# Shaping a minibinder for a Moraxella DUF4298 protein

How can a small protein cover a helical surface where oily leucines and isoleucines lie among charged lysines and glutamates? Burying the oily groups is generally favorable, but charges shut away from water need partners. This site on the DUF4298 domain-containing protein from Moraxella poses that problem for a 63-residue, three-helix minibinder.

Target sequence: MQERINEIQELYRQWLKLNENSERILDELCQRQKIIKKLLAFYESDYRKFYDAIDGGASVDLTTKGEYSIMSEDALWNVFVEERELYEELEKLISPD

Starting binder: MKLEDMTDDEALKLIFLLAVLPKEAAKSGIFSPEQRKEYDEARAVGIEWLRQQQEELGAPASR

In silico complex, binder last:
Amino acid sequence: MQERINEIQELYRQWLKLNENSERILDELCQRQKIIKKLLAFYESDYRKFYDAIDGGASVDLTTKGEYSIMSEDALWNVFVEERELYEELEKLISPD
Amino acid sequence: MKLEDMTDDEALKLIFLLAVLPKEAAKSGIFSPEQRKEYDEARAVGIEWLRQQQEELGAPASR
């Protein structure tokens, strides 16, 4: 009896700890979606013309804080690939067995 | 619920709730027939929204 109660009590404690993060996880997914929409809009509207202008000698400061420049060849494209892969995994997770 | 009537935040909330709901609860017969229908309909909407997002992201036009 005591050993079974202790086992269930520990599982309950673990669930409480995980549950504290659930609302944060949802908020982060929502914020991620909002950011990706803005990145995609820029990619479809401005990216190519800015890329061509910079390649043609336009003076633009592309320094960053350690990440790749958004004006690099693959940085934004890789973001969209990774986000698509996330949605593919979410689809698998909620799909019928 | 209709896909065109949902915001992105509502869709992500729906998908999150579907992902955390144990599939065993859905299989076990705990759901009434009405609840089962609502569950199946919500899942179909979530899948369709995800497929639409994948299409938008899968063909960036100006790589």
């Amino acid at each position: 009896m005591q050993e079974r109660i202790n086992e269930i009590q520990e599982l309950y404690r673990q669930w409480l700890k995980l549950n504290e993060n659930s609302e944060r996880i949802l908020d982060e997914l929502c914020q991620r979606q909002k950011i990706i929409k803005k990145l995609l809009a820029f990619y479809e509207s401005d990216y190519r013309k800015f890329y061509d202008a910079i390649d043609g000698g336009a003076s633009v400061d592309l320094t960053t804080k350690g990440e790749y420049s958004i004006m690099s060849e693959d940085a934004l494209w890789n973001v969209f690939v990774e986000e698509r892969e996330l949605y593919e995994e979410l689809e698998k997770l909620i799909s019928p067995d | 619920m209709k896909l065109e009537d949902m915001t992105d935040d509502e869709a992500l909330k729906l998908i999150f709730l579907l992902a955390v709901l144990p599939k065993e609860a859905a299989k076990s017969g705990i759901f009434s027939p009405e609840q089962r229908k609502e569950y199946d309909e919500a899942r179909a909407v979530g899948i369709e929204w995800l497929r639409q997002q994948q299409e938008e992201l899968g063909a960036p036009a100006s790589r």

All structures and binding effects here are computed predictions, and experiments might show something different. Each design makes two binder substitutions in the template, the best design so far, and is compared with it. The template changes only when a design ranks higher.

## 1. D8P/L50F

Binder D8 touches target Q33, while L50 sits against target Y87, L90, E91 and I94. What do proline and phenylalanine do here?

The design ranks far lower, with no reliable placement on the target. Proline may disturb helix 1, or the larger ring may not fit leucine's space.

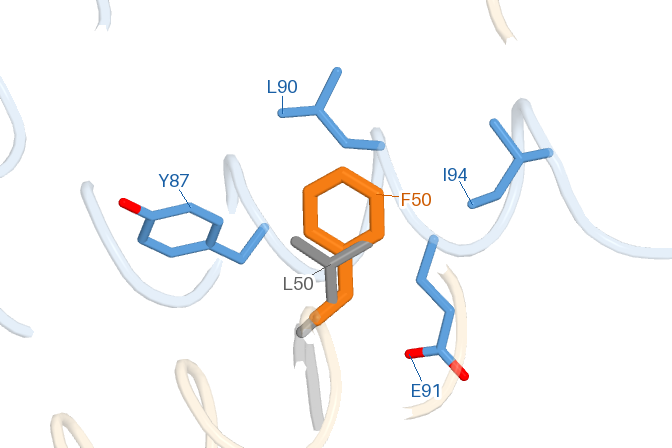
L50F beside target Y87, L90, E91 and I94, with the old side chain gray, the new one orange and target residues blue. In every panel, a dashed line is a polar contact in that particular model; a bond that most other predictions lack is treated as absent in the text.

## 2. D8E/K23E

Binder K23 hydrogen-bonds to the target backbone at L93 and S95 and forms a salt bridge with D97. What if its charge reverses while D8, against target Q33, lengthens?

Predicted binding is reduced. E8 adds a salt bridge to target K37, but E23 has no steady partner and binder W49 leaves Q33. Glutamate cannot donate lysine's hydrogen bonds and is probably repelled by D97.

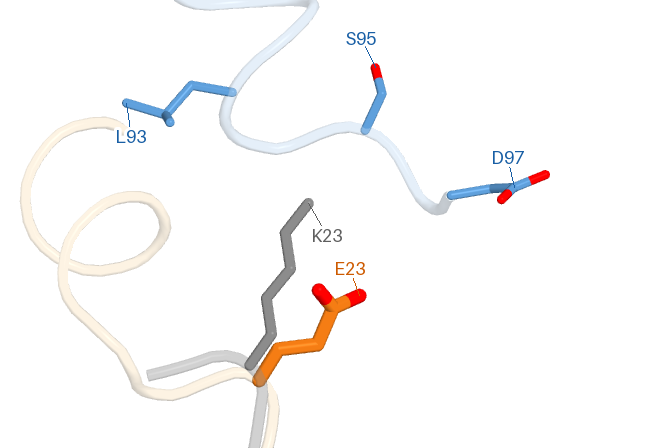
K23E with target L93, S95 and D97.

## 3. L12A/R63Y

Binder L12 rests on target C30 and Q33, whereas the terminal R63 has no lasting contact. Can alanine and tyrosine stand in?

The pair is predicted to impair binding severely, and no dependable complex emerges. Trimming leucine plausibly leaves a gap, although R63Y may contribute.

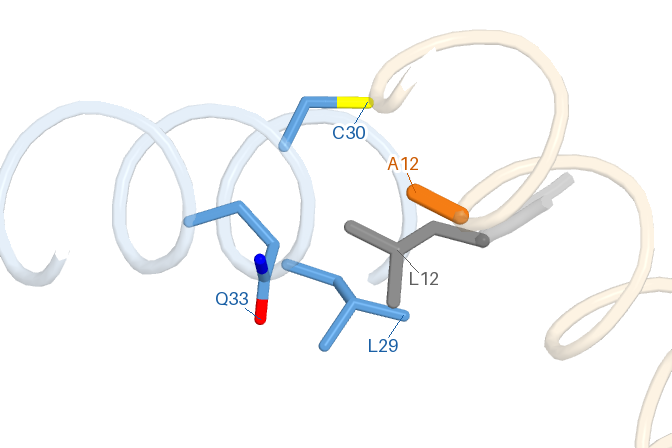
L12A with target L29, C30 and Q33.

## 4. V20S/P60M

Binder V20 has no steady target partner, and P60, late in helix 3, touches target Y43 and F80. What follows from serine and methionine?

Predicted affinity increases, and this design becomes the template. M60 lies against target L40, Y43 and E44, S20 stays unengaged, and binder K23 gains a hydrogen bond to the backbone of target K92. Methionine's flexible, nonpolar chain may suit this patch, though its effect is not isolated.

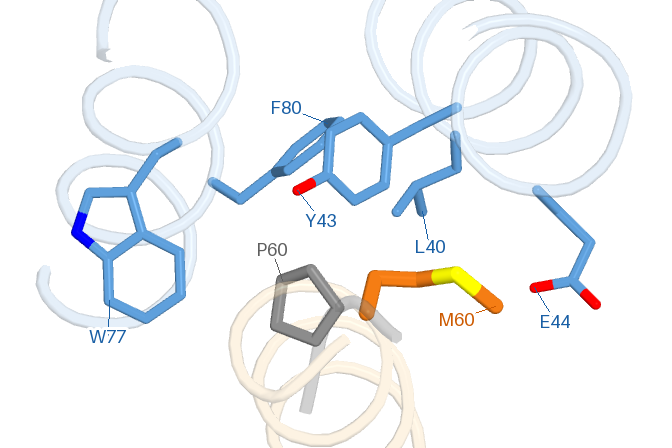
P60M with target L40, Y43, E44, W77 and F80.

## 5. L12Y/K27R

Binder L12 meets target C30 and Q33, and K27 in helix 2 pairs with target D97. How do an aromatic ring and a different positive group fare?

They rank far lower, leaving the binder's position uncertain. Since arginine preserves the charge, tyrosine's bulk is the likelier cause.

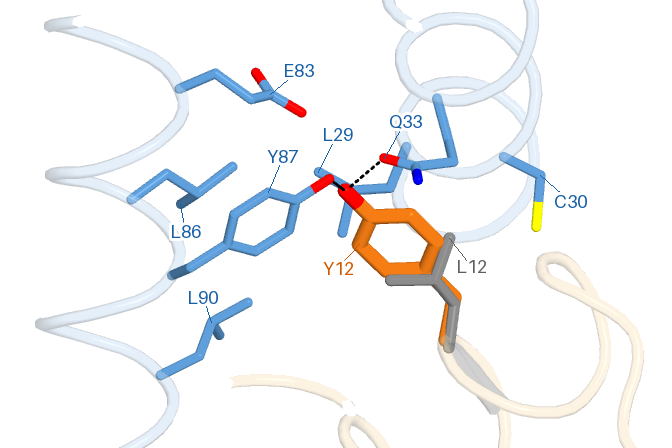
L12Y amid target residues including L29, C30, Q33 and Y87.

## 6. A25V/A42G

Neither A25 in binder helix 2 nor A42 in helix 3 consistently touches the target. Does changing them matter?

Predicted binding is improved, so both substitutions join the template. Neither new residue engages the target, and binder W49 and Q53 lose their contacts with target Q33. The contacts do not explain the gain.

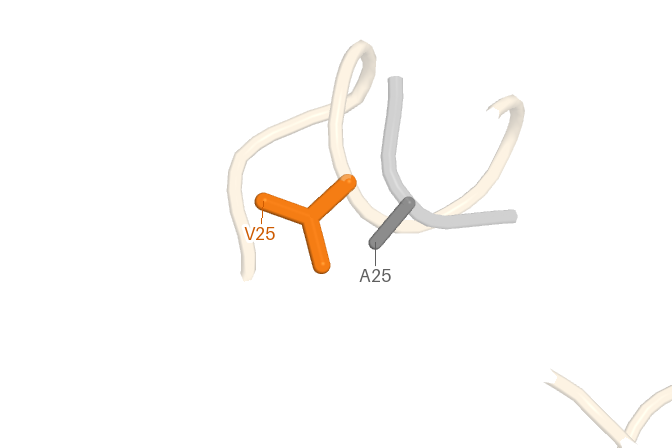
A25V, with no target residue near enough to draw.

## 7. L50H/R51Y

Binder L50 lies against target Y87, L90 and E91, and R51 forms a salt bridge with E91. What happens when both become rings?

Predicted affinity decreases sharply, and the complex cannot be modelled with confidence. Polar histidine may suit leucine's oily surroundings poorly, while tyrosine removes a complementary charge.

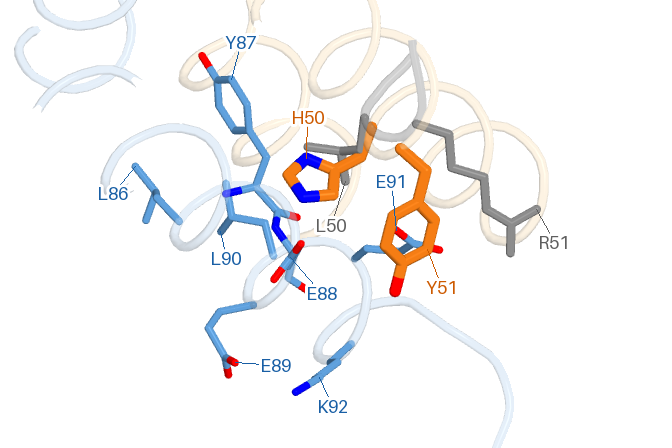
L50H/R51Y laid onto the template's pose, near target Y87, L90 and E91.

## 8. K23Y/R43M

Binder K23 now bonds to the target backbone at K92 and S95, touches I94 and pairs with D97. Binder R43 leans on target I94 and P96. Can uncharged residues serve instead?

This design ranks far lower. Y23 holds no steady contact, M43 keeps only P96, and hydrogen bonds elsewhere rearrange. As with K23E, losing lysine's hold on the target's helix end is a likely cause.

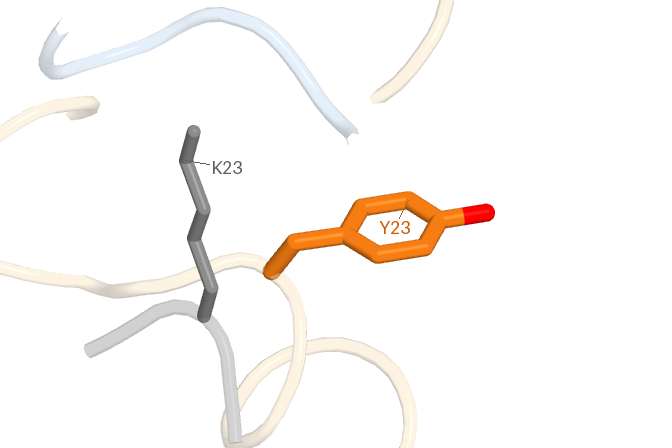
K23Y with the old binder laid onto the new pose and no target residue near enough to draw.

## 9. G46K/L50R

Binder G46 grazes target I94, one turn from where L50 meets target Y87, L90 and E91. How are two positive charges received near that glutamate?

Predicted binding is greatly reduced, with no trustworthy arrangement of the chains. Long charged groups may crowd the nonpolar patch. Three different replacements now suggest a preference for leucine at 50, though none comes alone.

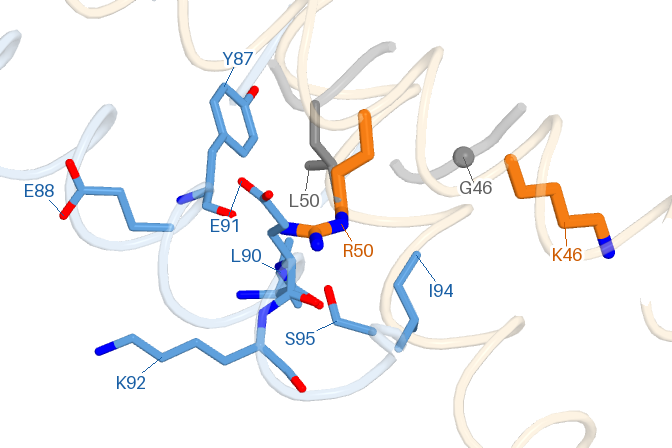
G46K/L50R laid onto the template's pose, near target Y87, L90, E91 and I94.

## 10. L18G/R51I

Binder L18 touches target I94, and R51 pairs with target E91. What comes of removing one side chain and making the other nonpolar?

The result ranks far lower. G18 only brushes I94, and I51 touches E91 without a salt bridge. Binder K23 also loses target K92 and I94. Thinner cover over I94 and the missing charge may both matter.

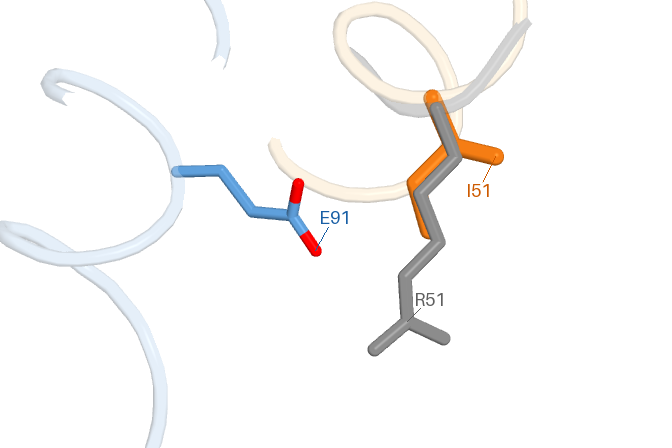
R51I with target E91.

## 11. L18V/R51S

What if the same binder residues, L18 on target I94 and R51 on target E91, become valine and serine?

Predicted affinity decreases steeply. V18 still reaches I94, but S51 has no stable contact, and binder I15 loses target L90. The shorter side chains probably fill this region less well.

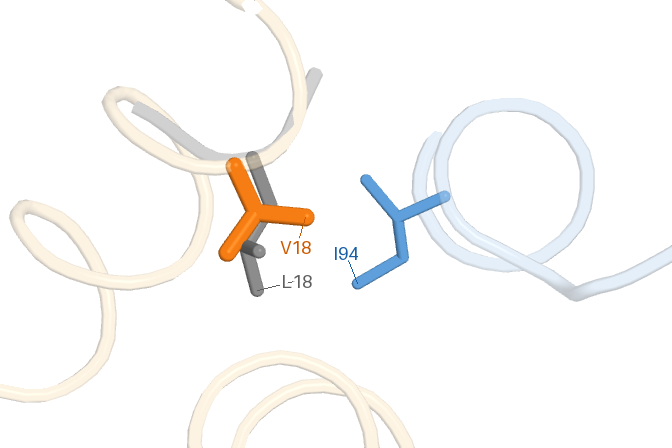
L18V with target I94.

## 12. I47R/L57Y

Binder I47 contacts target E91, I94 and S95, while L57 nestles among target F80, E83, R84 and Y87. How do larger, more polar residues compare?

They are predicted to impair binding greatly. R47 takes over the E91 salt bridge from binder R51. Y57 leaves F80, reaching target I36 and hydrogen-bonding to Q33. The new polar bonds may not compensate for a poorer nonpolar fit.

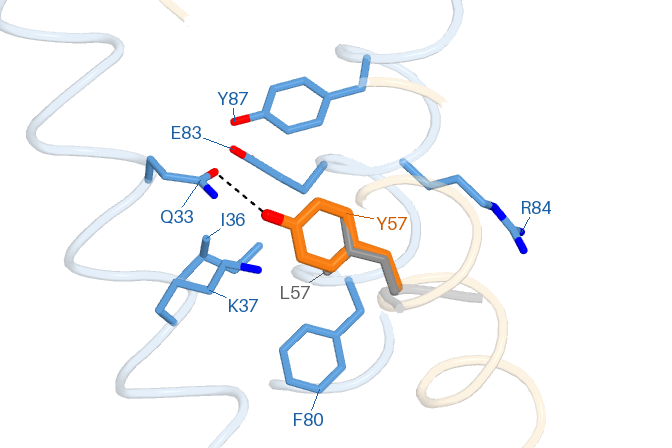
L57Y amid target residues including Q33, I36, F80 and Y87.

## 13. A11V/E56H

Binder A11 has no steady target contact, while E56 touches target L40 and forms a salt bridge with K37. What do valine and histidine bring?

The design ranks higher and becomes the template. H56 keeps L40 and hydrogen-bonds to target E44, and V11 stays off the interface. Binder D8 now pairs with K37, W49 regains target Q33, and L57 reaches L40. This redistribution of partners may explain the gain, but neither substitution can claim it alone.

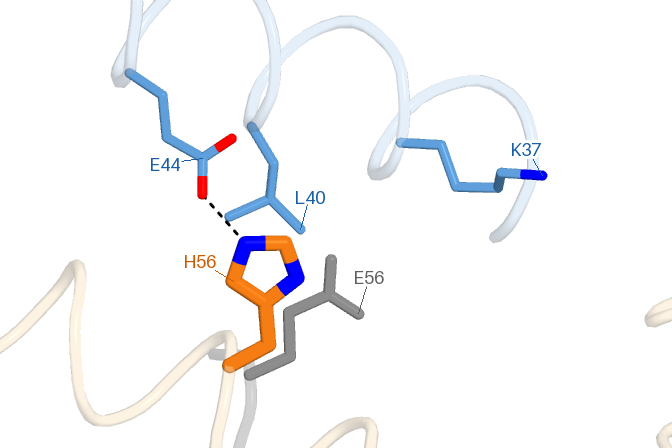
E56H with target K37, L40 and E44.

## 14. D8E/F16Y

Binder D8 hydrogen-bonds to target Q33 and pairs with K37, and F16 covers target I25 and L26. What does an extra methylene in one and a hydroxyl in the other do?

Predicted binding is reduced. E8 keeps K37 but loses Q33, while Y16 hydrogen-bonds to target S22 and leaves L26. The new bond may be worth less than the contacts surrendered.

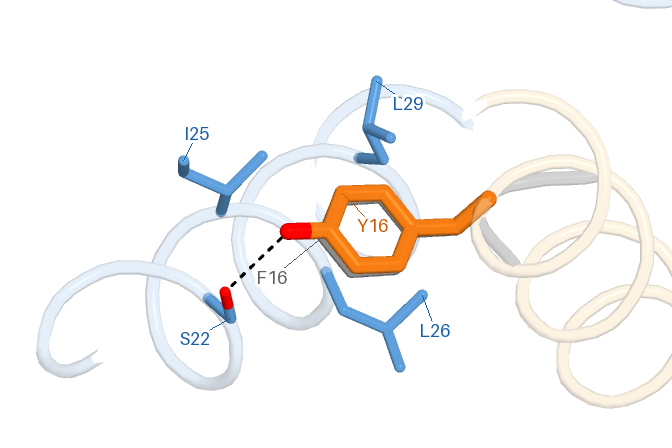
F16Y with target S22, I25, L26 and L29.

## 15. K13M/G58Y

Binder K13 lies along target L26, and G58 just skims target R84. How does adding nonpolar surface affect the design?

It ranks lower. M13 retains L26 and Y58 settles against R84, so the contacts offer no clear explanation.

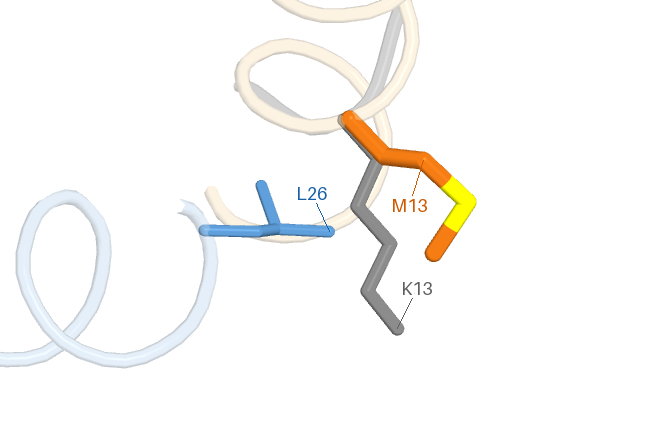
K13M with target L26.

## 16. A19E/R63Y

Binder A19 sits against target L93, and R63 makes glancing contact with target Y43. What happens with glutamate and tyrosine?

Predicted affinity decreases greatly, and no convincing bound arrangement appears. A charge pressed against leucine is probably costly, though R63Y could share the blame.

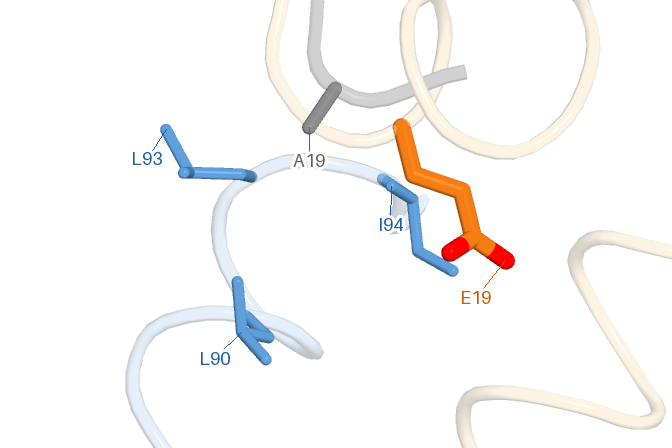
A19E laid onto the template's pose, near target L90, L93 and I94.

## 17. L12Y/A19L

Binder L12 now touches target L29, C30 and Q33, and A19 faces target L93. What if both grow without gaining charge?

The pair ranks far lower. Y12 keeps the same neighbors and L19 adds target I94, but binder D8 loses Q33 and F16 loses target I25. Extra bulk may shift helix 1 out of its close fit.

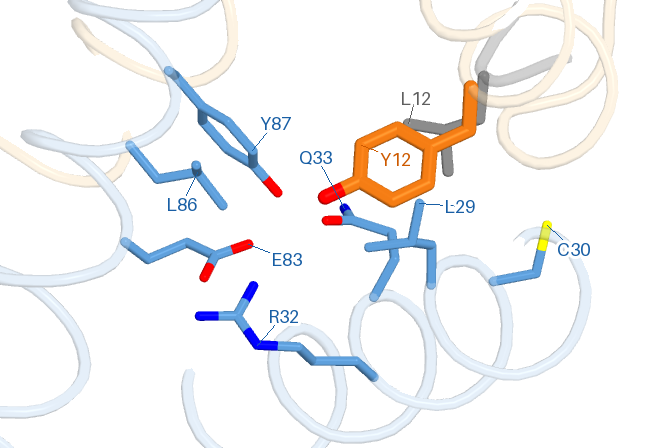
L12Y with target residues including L29, C30, R32 and Q33.

## 18. I47L/M60Y

Binder I47 touches target E91, I94 and S95, and M60 spans target L40, Y43, E44 and F80. How do an isomer and an aromatic ring compare?

Predicted binding is essentially unchanged, and the template stays. Both residues keep their neighbors, Y60 adds a hydrogen bond to E44, and binder R51 loses E91. Gains may offset losses, which suggests that this salt bridge is not indispensable.

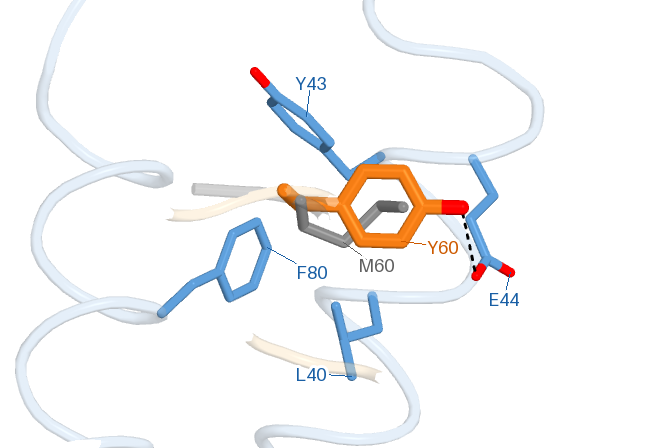
M60Y with target L40, Y43, E44 and F80.

## What the predictions favor

Design 13 is the best overall. It carries A11V/V20S/A25V/A42G/E56H/P60M and ranks far higher than the start, with a confidently predicted interface.

Final binder: MKLEDMTDDEVLKLIFLLASLPKEVAKSGIFSPEQRKEYDEGRAVGIEWLRQQQEHLGAMASR

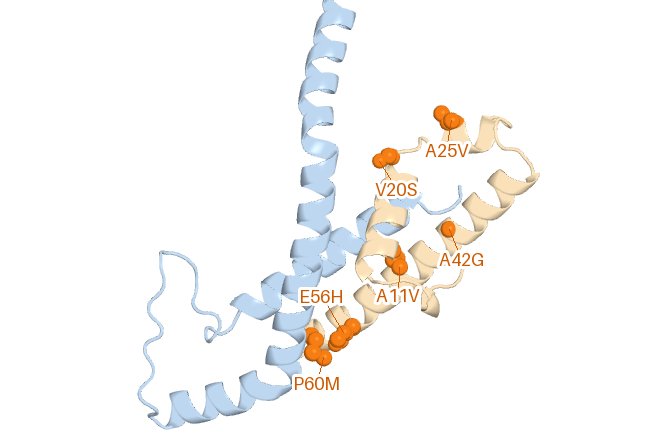
The final complex, with the target pale blue, the binder pale orange and side chains that differ from the start as orange spheres.

The predictions favor a closely fitted nonpolar center, although paired substitutions leave each position's share uncertain. On binder helix 1, L12 and F16 cover the target between I25 and Q33, while I15, L18 and a small A19 meet target L90, L93 and I94. On helix 3, aliphatic I47, L50 and L57 follow the target from S95 back to F80. Leucine appears acceptable at binder position 47, as does methionine or tyrosine at 60.

Around that center, the favored polar residues are binder D8 for target Q33 and K37, K23 for the target backbone near S95, R51 near target E91, and H56 for target E44. The predictions argue against resizing binder L12, shortening L18, enlarging A19, replacing K23, or putting rings or charges at 50. An added hydrogen bond or salt bridge is no assurance of higher predicted affinity when the surrounding fit is disturbed.